Mutations in a nanobody designed against an Acrocarpospora ArsR-type protein

The target was an HTH arsR-type domain-containing protein from Acrocarpospora.

Target sequence: MPRVNAAPKQSPLEKSQEAQYISIFRALSEPLRLEILSLFDDEGRCACTHLEERLPISKSTISYHIKILYEAGLINIRKEGRFYHYDLRTDVFDYFVPDLLERVRGERSTRV

Starting nanobody, numbered sequentially along the chain: QVQLVETGGGLVQAGGSLRLSCVASGGSFYIIMTGWFRQAPGKERDFVAGINDIVGTTYYQDSVKGRFTISRDNAKNTVYLQMNSLKPEDTAVYYCKALIAVGPSSRDYYSVWGRGTLVTVSS

All structures and outcomes described here were computed, and none was measured in an experiment.

In round 1, Tyr59Asp + Ser105Asn, applied to the starting design, was predicted to strongly disfavor binding. The binder's Tyr59, in CDR2, had hydrogen-bonded to target Glu30 and rested against target Leu32, while Ser105, in CDR3, only grazed target Gly106. The variant could not be placed reliably. An acid beside Glu30 was a plausible liability, but the two mutations were not separated.

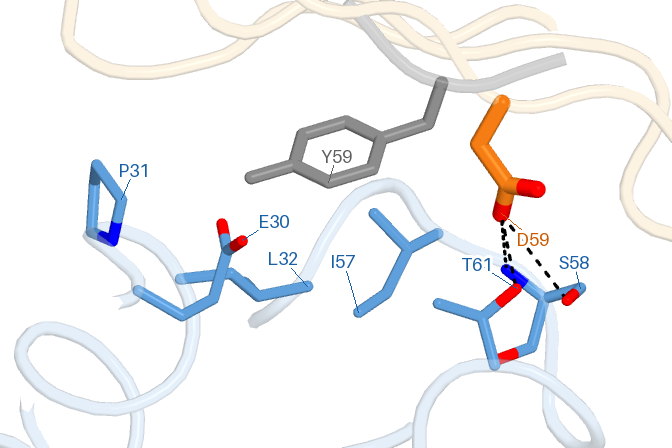
Tyr59Asp near target Glu30 and Leu32, with the old side chain gray, the new one orange and target residues blue. Only one of the repeated predictions is pictured each time, with dashes for its possible hydrogen bonds; some don't hold up in repeat predictions, and the text doesn't count them.

In round 2, with Leu99Gly installed, the nanobody was modelled as a far inferior binder. Its CDR3 leucine had lain against target Arg54, and no dependable complex emerged without it. Glycine probably gave up useful nonpolar contact with the arginine's long side chain.

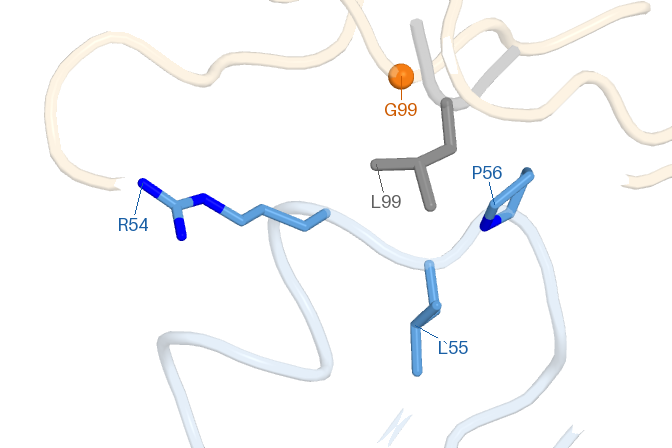
Leu99Gly beside target Arg54, Leu55 and Pro56.

With Tyr109Phe in round 3, predicted affinity decreased. The CDR3 tyrosine had touched target Leu39 and hydrogen-bonded through its backbone to target Arg54. The variant's placement was uncertain, and since neither contact obviously needed the missing hydroxyl, the loss went unexplained.

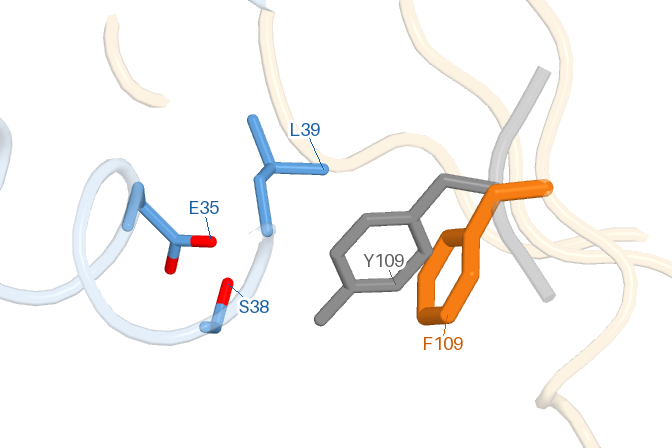
Tyr109Phe overlaid on the earlier design's pose, near target Glu35, Ser38 and Leu39.

In round 4, Asn52Lys left the binder's predicted hold on the target looser. The CDR2 asparagine had only brushed target Pro31 and Glu35. Lysine might have paired with that glutamate, but the variant gave no trustworthy structure; perhaps the longer side chain did not fit.

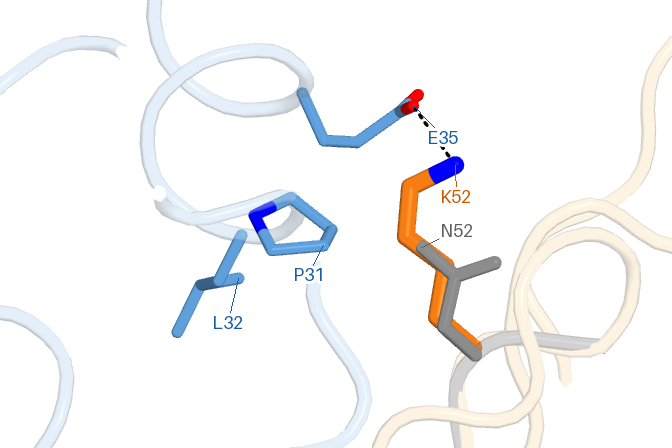
Asn52Lys near target Pro31, Leu32 and Glu35.

Round 5 applied Leu99Tyr, which heavily disfavored binding in the prediction. No clear binding arrangement was found once the leucine against target Arg54 was replaced. With glycine also poor, the site seemed to need a side chain of about leucine's size and shape.

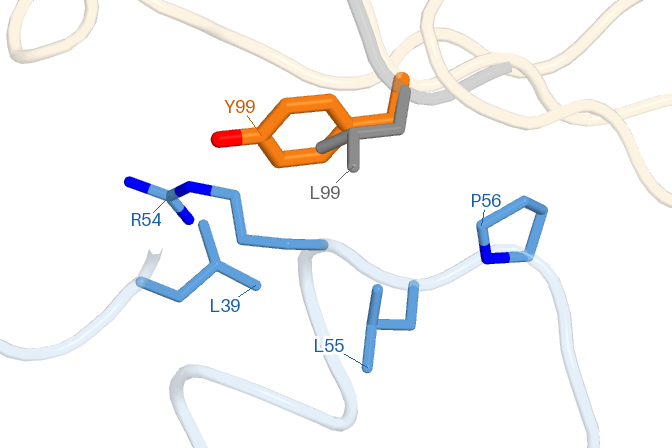
Leu99Tyr overlaid on the earlier design's pose, with target Leu39, Arg54 and Pro56.

With Met33Tyr installed in round 6, the design was expected to be a much poorer binder. Its Met33, in CDR1, had nestled against target Leu32 and Pro56. The new contacts were uncertain, but a rigid ring with a polar tip presumably suited this nonpolar patch less than flexible methionine did.

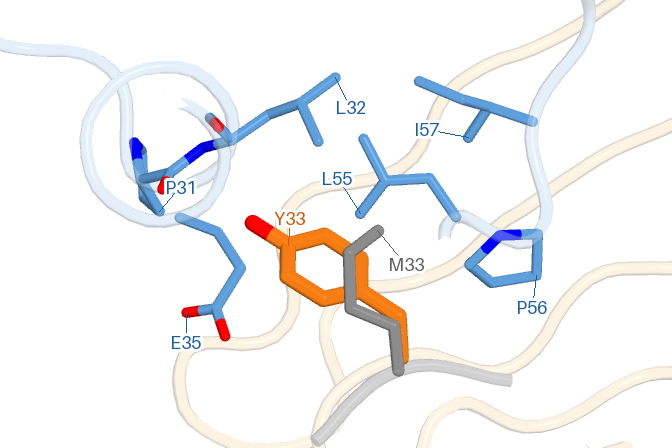
Met33Tyr among target Leu32, Glu35, Pro56 and Ile57.

After Ser111Gln in round 7, computed affinity fell sharply. The CDR3 serine had hydrogen-bonded to the backbone of target Glu53 and sat against target Arg54. The variant had no well-defined position on the target, possibly because glutamine needed too much room so near that backbone.

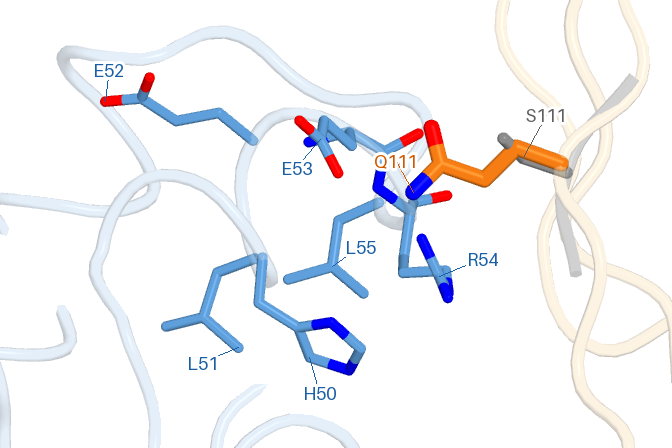
Ser111Gln overlaid on the earlier design's pose, beside target Glu52, Glu53 and Arg54.

In round 8, Tyr59Lys left the modelled grip far looser. Lysine could in principle have replaced the hydrogen bond to target Glu30 with a salt bridge, yet no reliable complex resulted. Complementary charge apparently could not make up for losing the ring against target Leu32.

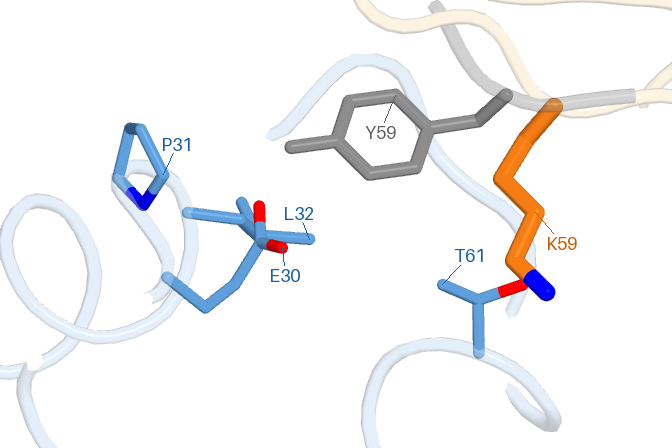
Tyr59Lys near target Glu30, Pro31 and Leu32.

Met33Val, applied in round 9, was computed to strongly disfavor binding. Its contacts could not be established. Valine kept the position nonpolar, but was probably too short to span target Leu32 and Pro56 as methionine had.

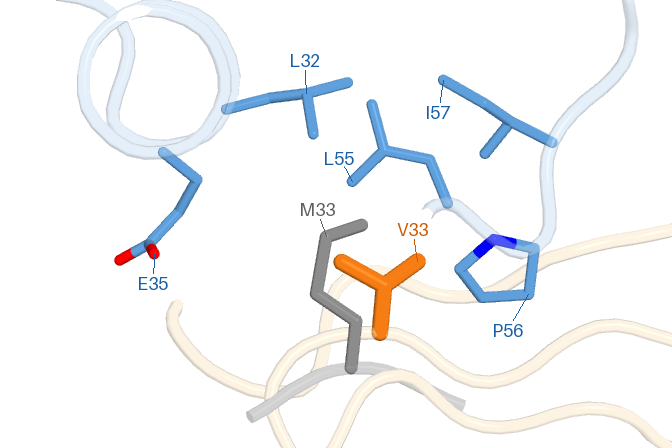
Met33Val with target Leu32, Pro56 and Ile57.

With Met33Trp in round 10, the nanobody was predicted to be a far inferior binder. Tryptophan offered more surface to target Leu32 and Pro56, but yielded no convincing placement. Together with tyrosine and valine, it suggested that methionine's reach and slender shape mattered more than hydrophobicity alone.

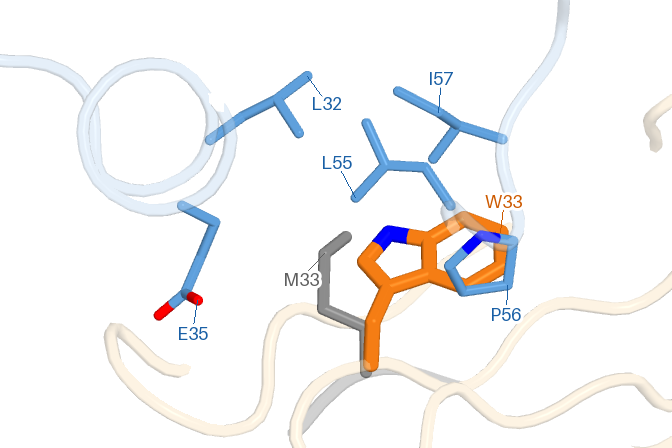
Met33Trp overlaid on the earlier design's pose, near target Leu32, Glu35 and Pro56.

With Ser111Ala in round 11, predicted affinity increased. Alanine stayed against target Arg54 but gave up the hydrogen bond to the backbone of target Glu53, and binder Tyr109 lost its backbone bond to Arg54. These losses did not explain the gain, though a small nonpolar group may have suited a tight site. The variant replaced the starting design as the best design so far.

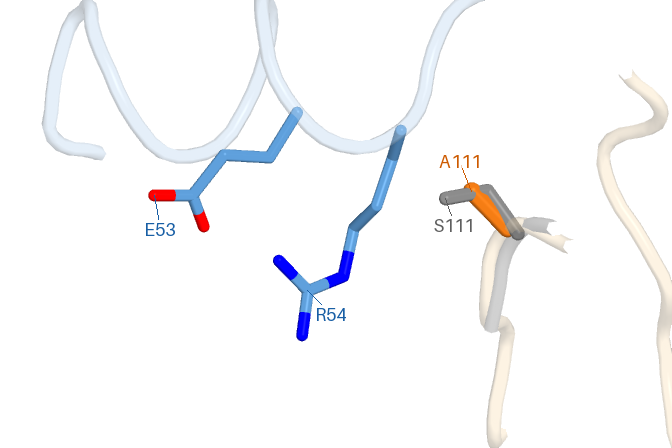
Ser111Ala beside target Glu53 and Arg54.

In round 12, Tyr109Lys left the predicted hold tighter than that of the best design so far. Like tyrosine, lysine lay against target Leu39, but it also formed a salt bridge with target Glu35 and a hydrogen bond to target Ser38, and the backbone bond to target Arg54 returned. A nonpolar stem with a charged tip seemed well matched to this mixed surface. The mutation was carried forward with Ser111Ala.

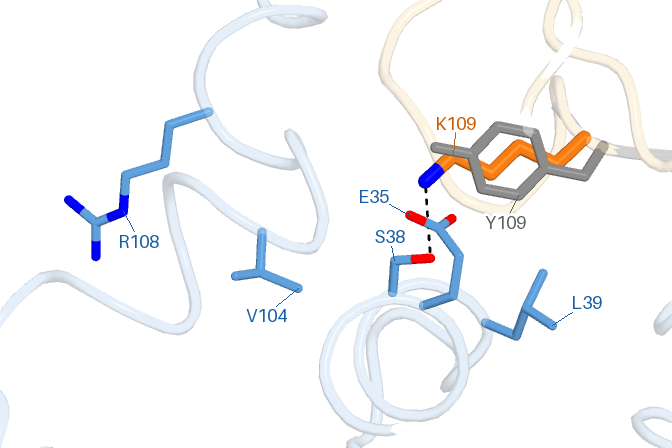
Tyr109Lys with target Glu35, Ser38 and Leu39.

Applied to that double mutant in round 13, Ser105Gly was roughly neutral for predicted binding. Serine had skimmed target Arg105, whereas glycine made a backbone-to-backbone hydrogen bond with target Glu107. Binder Arg107 gained a similar bond to that glutamate but also came against the like-charged target Arg105, and binder Lys109 lost its backbone bond to target Arg54. The changes may have cancelled out, and the mutation was not kept.

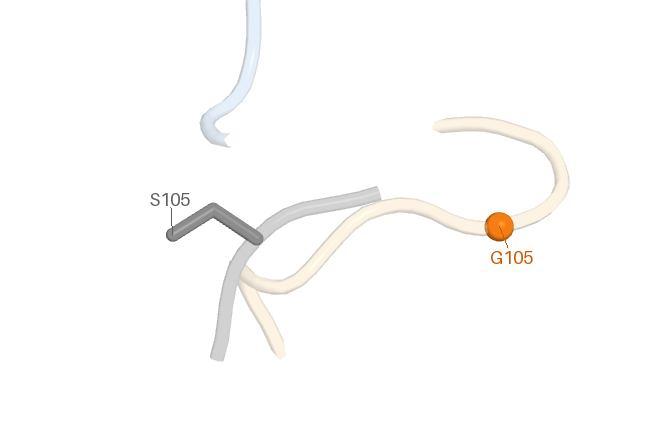
Ser105Gly with the old binder overlaid on the new pose and no target residue near enough to draw.

With Tyr59Gly installed in round 14, the design was modelled as a much weaker binder. Tyrosine had bonded to target Glu30 and leaned on target Leu32 and Ile57, while glycine made no lasting contact. Binder Ser106 gained a hydrogen bond to the backbone of target Arg105, and binder Arg107 settled against target Asp42, but these apparently could not replace the ring.

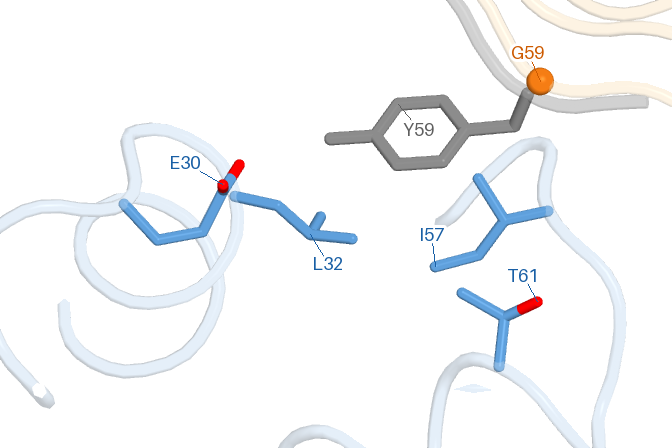
Tyr59Gly near target Glu30, Leu32 and Ile57.

After Lys109Gln in round 15, expected affinity decreased. Glutamine only glanced off target Glu35, Ser38, Leu39 and Arg54, all of which lysine had engaged, although binder Ser106 picked up contacts with target Ser38 and Arg105. The comparison suggested that lysine's charge and reach did more than polarity alone.

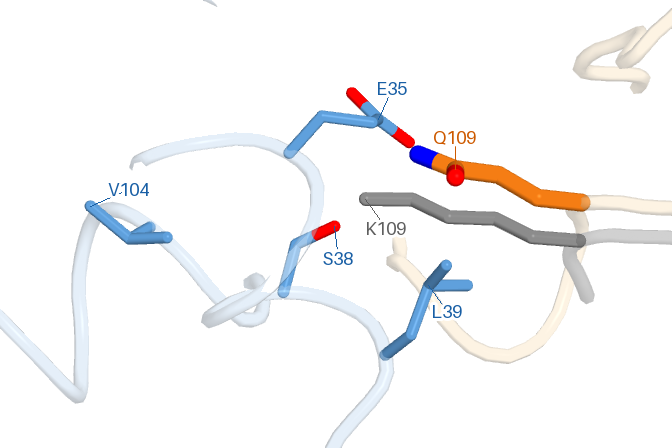
Lys109Gln beside target Glu35, Ser38 and Leu39.

In round 16, Thr57Arg + Leu99Trp left the computed hold far looser. Binder Thr57, in CDR2, had scarcely reached target Pro31, while Leu99 had rested on target Arg54. The variant's binding geometry was unresolved. Crowding by tryptophan would have been consistent with Leu99Tyr, but the new arginine may also have contributed.

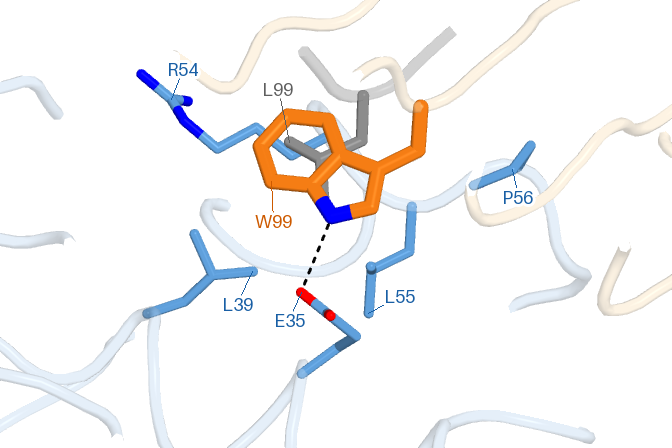
Leu99Trp among target Glu35, Leu39, Arg54 and Pro56.

Round 17 applied Tyr30Arg + Ile32Tyr, which was predicted to favor binding. In CDR1, position 30 made no persistent target contact before or after, and Tyr32 lay against target Glu35 as isoleucine had. Binder Met33 now reached Glu35 too. Fuller packing there may have helped, but neither mutation could be credited alone. Both joined the best design so far.

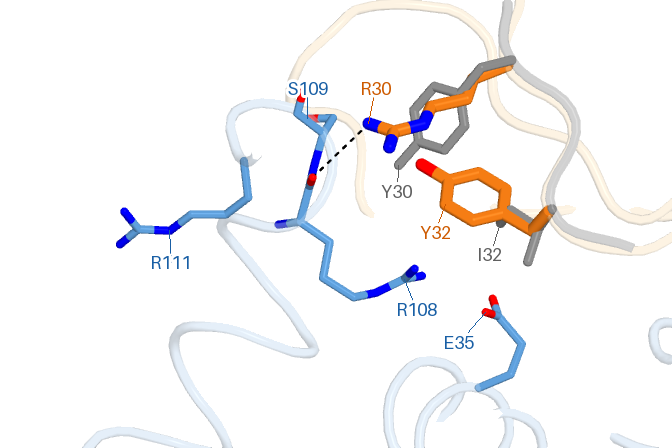
Tyr30Arg + Ile32Tyr with target Glu35, Arg108, Ser109 and Arg111.

With Leu99Ala installed in round 18, the nanobody was expected to be a far inferior binder. Leucine had been touching target Glu35 and Arg54, whereas alanine hardly reached target Arg54 and Pro56. Binder Lys97 also lost its packing against Arg54, and binder Lys109 its salt bridge to Glu35, suggesting that leucine supported its neighbors' contacts as well.

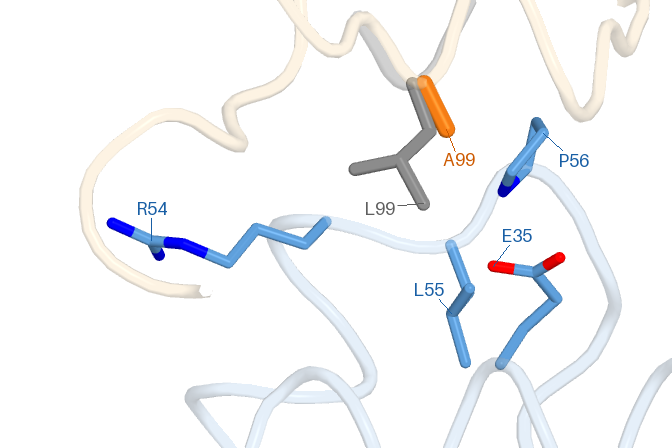
Leu99Ala near target Glu35, Arg54 and Pro56.

The best design overall was that of round 17, carrying Tyr30Arg + Ile32Tyr + Tyr109Lys + Ser111Ala. It was predicted to bind far better than the starting design, and its interface was modelled with confidence.

Final sequence: QVQLVETGGGLVQAGGSLRLSCVASGGSFRIYMTGWFRQAPGKERDFVAGINDIVGTTYYQDSVKGRFTISRDNAKNTVYLQMNSLKPEDTAVYYCKALIAVGPSSRDKYAVWGRGTLVTVSS

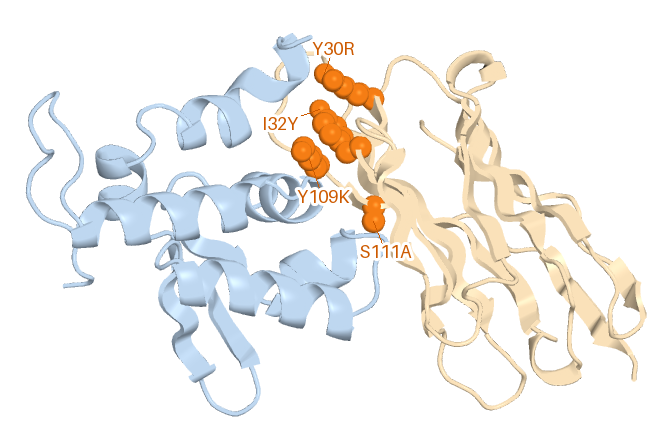
The whole final complex, with the target pale blue, the binder pale orange and side chains that differ from the start as orange spheres.

The predictions favored a binder with closely fitted nonpolar contacts: a flexible Met33 against target Leu32, Pro56 and Ile57, an aromatic Tyr59 that also hydrogen-bonded to target Glu30, and a medium-sized Leu99 against target Glu35 and Arg54. They also favored a long, positive Lys109 reaching target Glu35 and Ser38, a small Ala111 beside target Arg54, and the binder's Arg30 and Tyr32 taken together.

Other binder residues contributed contacts but were never varied. Framework Phe37 and Phe47 covered target Pro56, Val55 met target Pro31, Lys97 bonded to the backbone of target Glu52, Glu53 and Leu55, and Arg107 paired with target Asp42.

On the binder, the predictions argued against shortening the side chain or introducing a ring at positions 33 and 99, removing the ring at 59, and placing glutamine at 109 or 111. A nearby target glutamate was not reason enough to add positive charge, since lysine improved predicted binding at 109 but weakened it at 52 and 59.